# Nanobody substitutions against Stage V sporulation protein G

The target was Stage V sporulation protein G from Bacillota.

Target sequence: MEFKAEIKKTFTGPDKLRAVCSVILDDCFLVKNVRVVEGEKGLFVSLPSRRNVKGEWVEHCFPMTKELRAKLSAAVLEAYEAAVQNEAAAVS

Starting nanobody, numbered sequentially along the chain: QVQLQESGGGLVQPGGSLRLSCAASGSISDLDLMGWYRQDPGKGRELVALIYSSGNTEYAGSVKGRFTISRDNAKNTVYLEMSSLKPEDTAVYYCNALRMLGRYGVSRFWGQGTQVTVSS

Computed backbone of the complex, before any changes:
Amino acid sequence: MEFKAEIKKTFTGPDKLRAVCSVILDDCFLVKNVRVVEGEKGLFVSLPSRRNVKGEWVEHCFPMTKELRAKLSAAVLEAYEAAVQNEAAAVS
Amino acid sequence: QVQLQESGGGLVQPGGSLRLSCAASGSISDLDLMGWYRQDPGKGRELVALIYSSGNTEYAGSVKGRFTISRDNAKNTVYLEMSSLKPEDTAVYYCNALRMLGRYGVSRFWGQGTQVTVSS
Repeated sequence: MEFKAEIKKTFTGPDKLRAVCSVILDDCFLVKNVRVVEGEKGLFVSLPSRRNVKGEWVEHCFPMTKELRAKLSAAVLEAYEAAVQNEAAAVS
Repeated sequence: QVQLQESGGGLVQPGGSLRLSCAASGSISDLDLMGWYRQDPGKGRELVALIYSSGNTEYAGSVKGRFTISRDNAKNTVYLEMSSLKPEDTAVYYCNALRMLGRYGVSRFWGQGTQVTVSS
């Protein structure tokens, strides 16, 4: 399964949210509202989620294997790093 | 912290072959994903090939059938065998590794890059 990440917006505020993006699967399926989040152990990639009846955040869709989650994470974080680098260059 | 060092780049004629190596400063057996990326001047990096800790491999469509990624855990090294090289393959090639830190973290490591030039 091929992933193409498109960064929609980046954030630099006090929140843990760093980016919102879309991911295109195999050039034919779009997943919106994928997020880059600053966690305790570094950045991570969060799939679209909702709160359940217990108040816990649960992903609506997600990679079912560690390998696929690693591949998705690589694609999204590569796009994020490129977007941040381009924004930094534009400011300097 | 894992340090990666690429080698094996150079100048080659169209149709030629090269083997790139990526030596790691530590064990690669616990890295979830390693791979090769390439970058033309003024463009973003493009994925070339991936290898998982399981040994499973994946390739970009533009290199499938011509490039082979492999790993040697005993030598802590990942290879990219490149054959039937084309001028379009000219780029700086970067080795990358990714470690999943449970659900809430990802570590990524990059090498410095090695230049591959395909021209007559």

All structures and effects described here were predicted by computation, and none was measured in an experiment.

## Step 1: Position 101

Isoleucine in place of the binder's Leu101, in CDR3, was predicted to be neutral. Leucine had rested against the target's Lys41, whereas isoleucine found no lasting partner. A new contact between binder Tyr104 and target Arg69 may have offset the loss. The starting nanobody remained the best design so far.

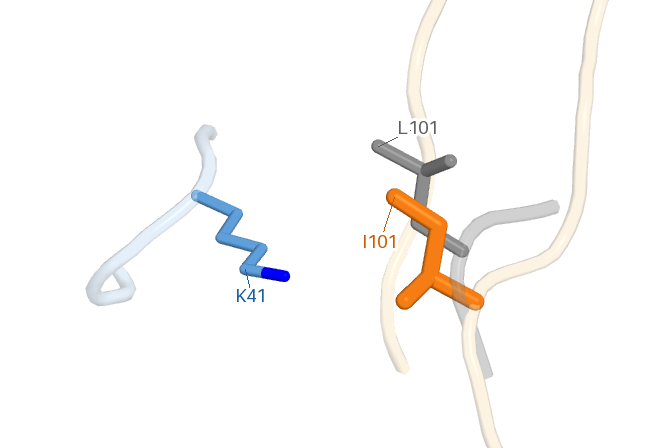
Isoleucine in place of Leu101 near target Lys41, with the old side chain gray, the new one orange and the target blue. These views use one predicted model apiece and draw its polar contacts as dashes; some don't hold up in repeat predictions, and the text doesn't count them.

## Step 2: Position 52

Arginine in place of Tyr52, in CDR2, was predicted to be severely harmful and was dropped. Tyrosine had packed against target Glu67. Arginine might seem a natural partner for glutamate, but this complex could not be modelled reliably, so no new contacts were available to explain the result.

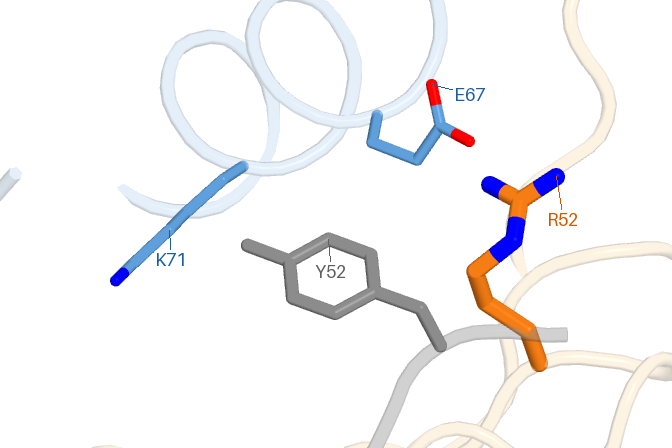
Arginine in place of Tyr52, with target Glu67 and Lys71.

## Step 3: Positions 59 and 103

Serine in place of Tyr59 (CDR2) and tyrosine in place of Arg103 (CDR3) were together predicted to be harmless. Binder position 59 had no consistent target contact either way. Arg103 had only grazed target Phe44, Trp57 and Glu59, while tyrosine hydrogen-bonded to Glu59 and Arg69 and leaned on the latter. The added contacts brought no net gain, and neither substitution was kept.

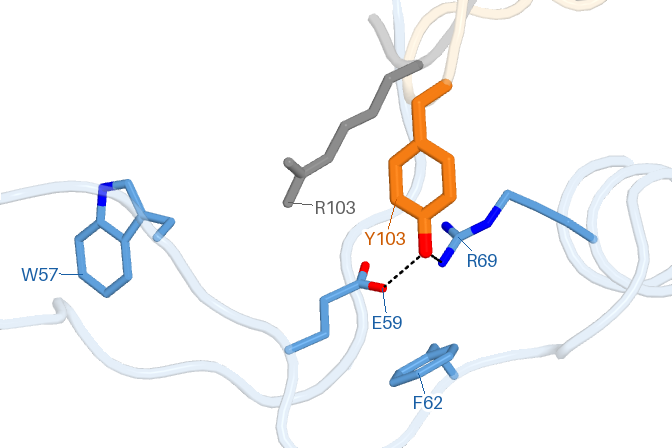
Tyrosine in place of Arg103, with target Trp57, Glu59, Phe62 and Arg69.

## Step 4: Position 32

In CDR1, asparagine in place of Asp32 was predicted to be deleterious. Aspartate had packed against target Lys66 and formed a salt bridge with it, but asparagine hardly reached it. Since the two side chains are similar in size, the missing charge was the likely cause. Asp32 stayed.

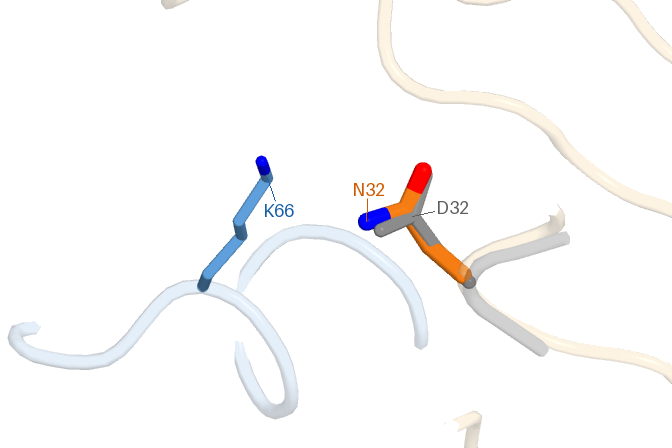
Asparagine in place of Asp32, with target Lys66.

## Step 5: Position 33

Isoleucine in place of Leu33, also in CDR1, was predicted to be highly deleterious. Leucine had sat against Ala70 on the target's helix, and the variant gave no trustworthy binding arrangement. Isoleucine branches closer to the backbone and perhaps fitted poorly despite being similarly hydrophobic. Leucine was retained.

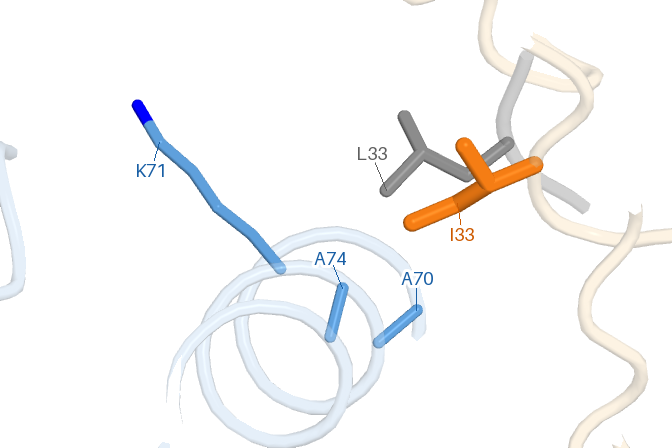
Isoleucine in place of Leu33, with target Ala70, Lys71 and Ala74.

## Step 6: Positions 104 and 108

Methionine in place of both Tyr104 and Arg108, in CDR3, was predicted to be beneficial. Tyr104 had lain against target Phe44; Met104 instead packed against Lys41 and made backbone-to-backbone hydrogen bonds with Glu40 and Lys41. Met108 kept arginine's contact with target Leu77 but gave up its packing against Glu78 and its salt bridges to Glu78 and Glu81.

Elsewhere, binder Leu98 reached target Ser73, binder Trp110 hydrogen-bonded to target Glu81, and binder Arg45 lost its salt bridge to target Glu78. A better-seated loop may have outweighed the lost charge pairs, though neither substitution could be credited alone. This became the best design so far.

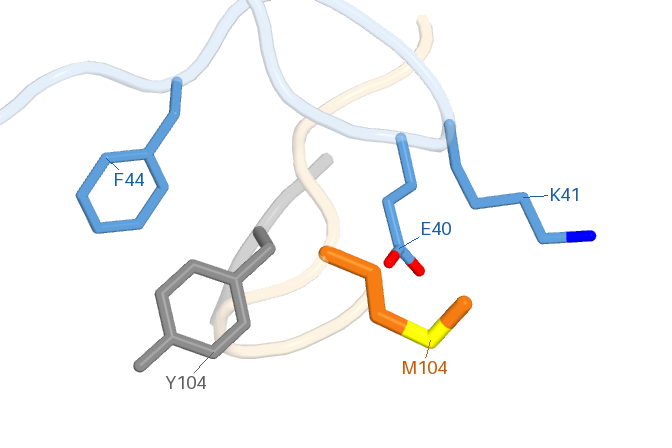
Methionine in place of Tyr104, with target Glu40, Lys41 and Phe44.

## Step 7: Position 104

Lysine in place of the new Met104 was predicted to be neutral. The backbone hydrogen bonds to target Glu40 and Lys41 survived, as did the packing against Lys41, suggesting that another long, flexible side chain could serve here. Methionine was carried forward.

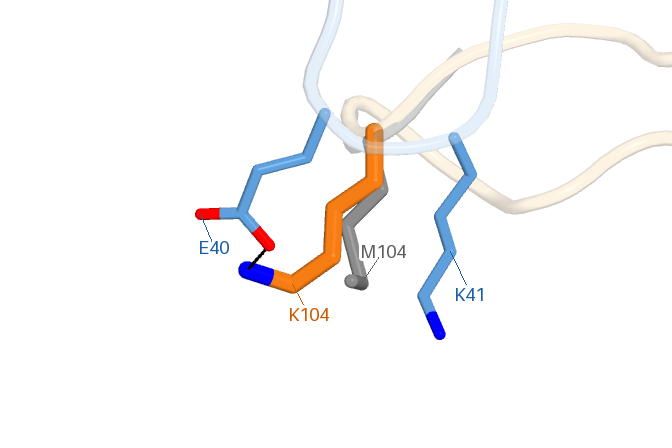
Lysine in place of Met104, with target Glu40 and Lys41.

## Step 8: Positions 98 and 108

Threonine in place of Leu98 with histidine in place of Met108, both in CDR3, was predicted to be very harmful. Leucine had covered target Ala70, Ser73 and Ala74, whereas threonine only brushed Ala74. Histidine kept the contact with target Leu77, added Glu78 and hydrogen-bonded to Glu81, while binder Met100 reached target Ser73. Greater polarity against this partly hydrophobic helix face may have been costly, but the two effects were not separated. Both substitutions were discarded.

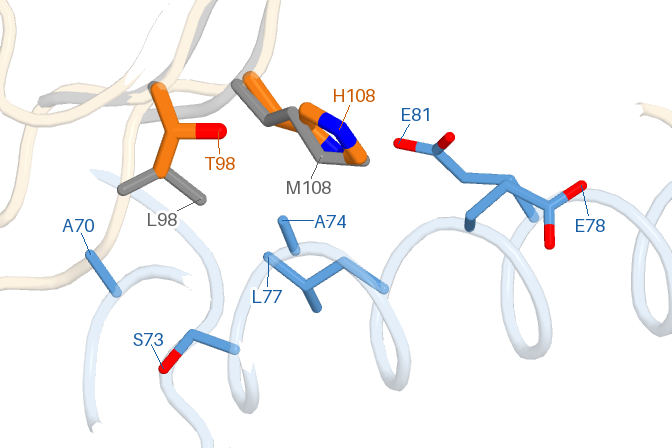
Histidine in place of Met108 and threonine in place of Leu98, with target Ala70, Ser73, Ala74, Leu77, Glu78 and Glu81.

## Step 9: Position 107

Glutamine in place of Ser107, in CDR3, was predicted to be helpful. Both residues hydrogen-bonded to the backbone of target Lys41, so that contact did not explain the gain. New packing of binder Met108 against target Glu81 may have contributed. Gln107 joined the best design so far.

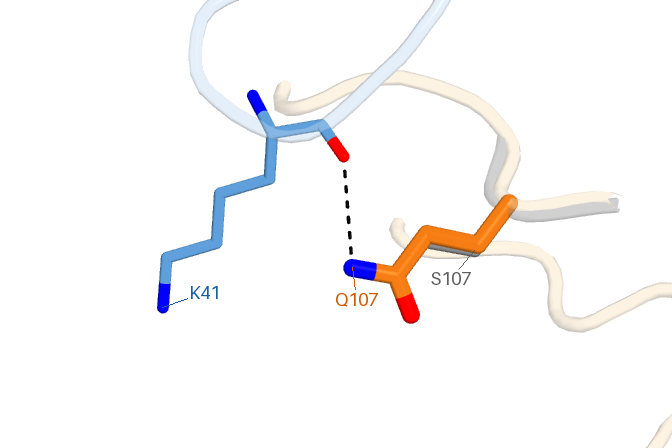
Glutamine in place of Ser107, with target Lys41.

## Step 10: Position 98

Valine in place of Leu98 was predicted to be harmless, although it was not adopted. Of leucine's target partners Ala70, Ser73 and Ala74, only a faint touch on Ala74 remained. Binder Asp32 also lost its salt bridge to target Lys66, and binder Met108 its contact with target Glu81. The contacts did not explain this tolerance, which suggested that reduced packing at position 98 was not enough to account for step 8.

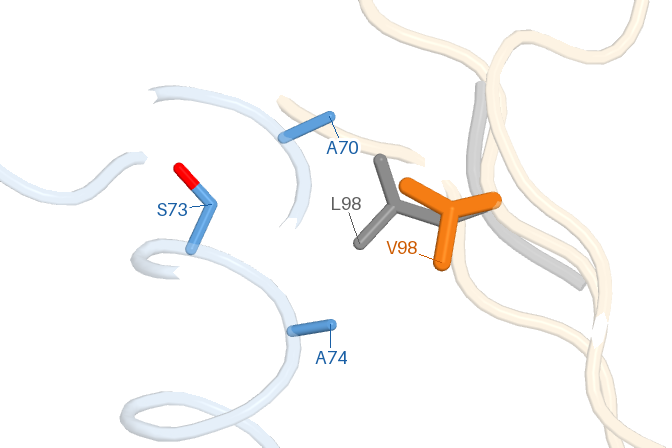
Valine in place of Leu98, with target Ala70, Ser73 and Ala74.

## Step 11: Position 105

Within CDR3, leucine in place of Gly105 was predicted to be beneficial. Glycine had merely skimmed target Gly42, Leu43 and Phe44; leucine settled against them, plausibly burying hydrophobic surface that had been left open.

Binder Arg103 gained a salt bridge to target Glu59 and a backbone hydrogen bond with Arg69, though the two arginines' positive charges came close. Binder Met104 lost its hold on target Glu40 and Lys41. This variant took over as the best design so far.

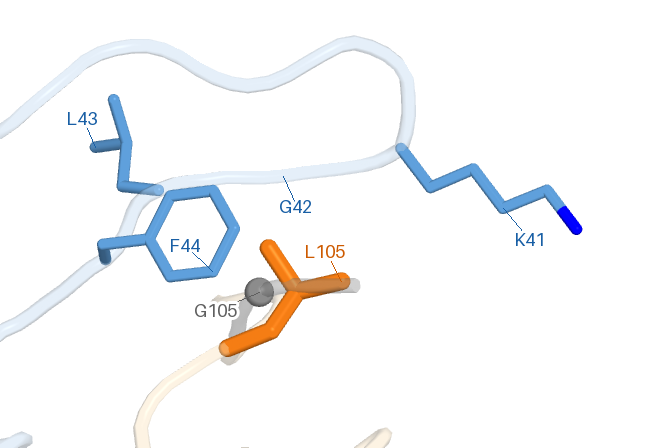
Leucine in place of Gly105, with target Lys41, Gly42, Leu43 and Phe44.

## Step 12: Position 31

Phenylalanine in place of Leu31, in CDR1, was predicted to be neutral. Neither side chain engaged the target consistently. Added packing of binder Asp32 against target Lys66, and of binder Leu105 against target Lys41, made no evident difference, and Leu31 stayed.

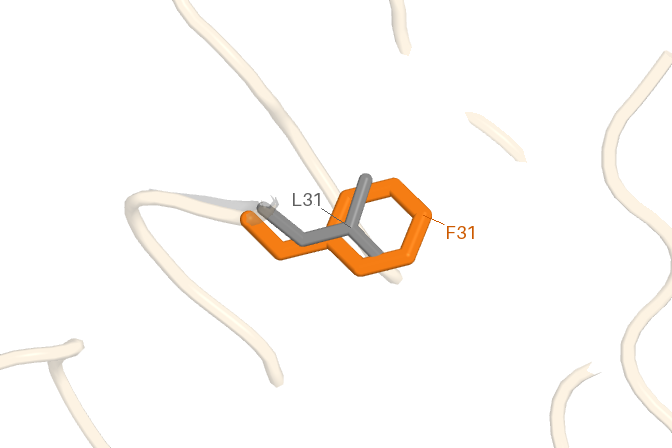
Phenylalanine in place of Leu31, with no target residue near enough to draw.

## Step 13: Positions 52 and 101

Combining methionine in place of Tyr52 with isoleucine in place of Leu101 was predicted to be harmful. Methionine kept tyrosine's contact with target Glu67 and added Lys71, while isoleucine again let go of target Lys41. Binder Leu33 gained the contact with Lys71 that binder Leu50 lost, binder Leu105 reached Lys41, and binder Glu58 no longer sat near the like charge of target Glu2.

Ile101 alone had been neutral, which pointed toward the loss of tyrosine, although CDR3 had changed since then. The pair was rejected.

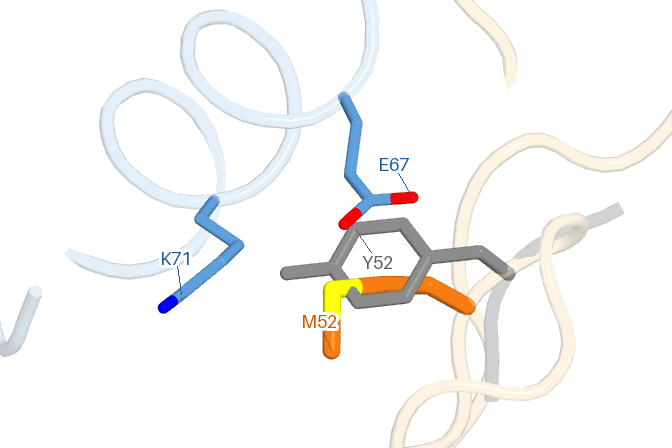
Methionine in place of Tyr52, with target Glu67 and Lys71.

## Step 14: Position 34

Isoleucine in place of Met34, in CDR1, was predicted to be harmless. Neither residue made a stable target contact, which probably explained why exchanging one hydrophobic side chain for another mattered little. Met34 was retained.

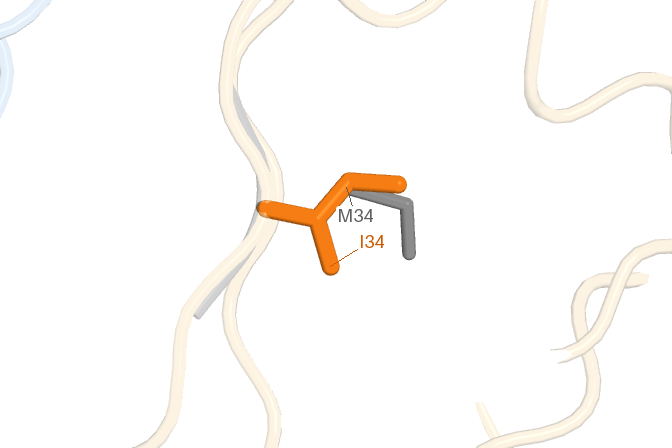
Isoleucine in place of Met34, with no target residue within drawing range.

## Step 15: Position 54

In CDR2, lysine in place of Ser54 was predicted to be neutral. A salt bridge to target Glu67 replaced serine's hydrogen bond, but binder Asn56 lost its own hydrogen bond to that glutamate. The gain and losses may have cancelled, and serine stayed.

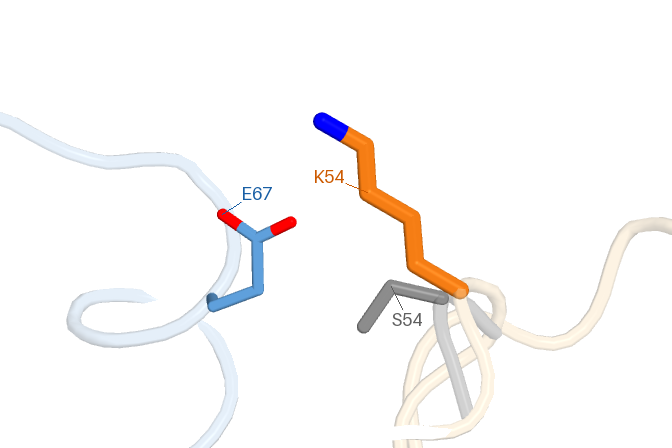
Lysine in place of Ser54, with target Glu67.

## Step 16: Positions 98 and 106

Histidine in place of Leu98 and methionine in place of Val106, both in CDR3, were jointly predicted to be strongly deleterious. Histidine held target Ala74 but lost Ala70 and Ser73. Valine had packed against target Ser73 and Leu77 and paired its backbone with Leu43; methionine lay against Ala70 and Ser73 without that hydrogen bond.

Binder Met104 also lost a backbone hydrogen bond it had by then formed with target Val45, although binder Met108 gained contact with target Glu81. Disrupted pairing with the target strand was a plausible cause, but neither substitution could be blamed alone. Neither was kept.

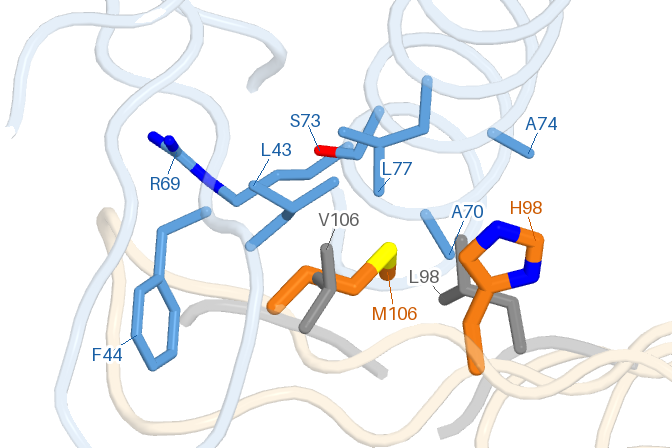
Methionine in place of Val106 and histidine in place of Leu98, with target residues including Leu43, Ala70, Ser73, Ala74 and Leu77.

## The final design and what the predictions favored

The overall best came from step 11 and carried Met104, Leu105, Gln107 and Met108. Together these were predicted to be highly beneficial relative to the start, and the interface was modelled with confidence.

Final sequence: QVQLQESGGGLVQPGGSLRLSCAASGSISDLDLMGWYRQDPGKGRELVALIYSSGNTEYAGSVKGRFTISRDNAKNTVYLEMSSLKPEDTAVYYCNALRMLGRMLVQMFWGQGTQVTVSS

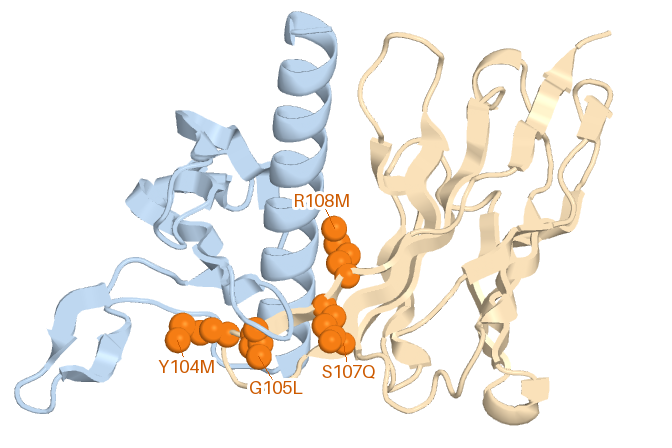
The final complex, with the target pale blue, the binder pale orange and side chains that differ from the start as orange spheres.

Along the target's Leu43–Ser46 strand, the predictions favored a CDR3 that paired its backbone through positions 104 and 106. That arrangement had a flexible side chain at 104, hydrophobic leucine at 105, compact valine at 106 and glutamine at 107 bonding to the nearby target backbone.

On the helix, they favored nonpolar cover for target Ala70, Ala74 and Leu77, supplied by binder Leu33, leucine or valine at 98, Met100, Val106 and Met108. Around that patch, acidic Asp32 met target Lys66, aromatic Tyr52 and polar Ser54 and Asn56 met target Glu67, and Trp110 met target Glu78 and Glu81.

The predictions disfavored asparagine at binder position 32, isoleucine at 33 and both variants lacking Tyr52. They also disfavored polar residues at 98 combined with histidine at 108 or methionine at 106. Extra salt bridges or hydrogen bonds did not by themselves signal stronger predicted binding.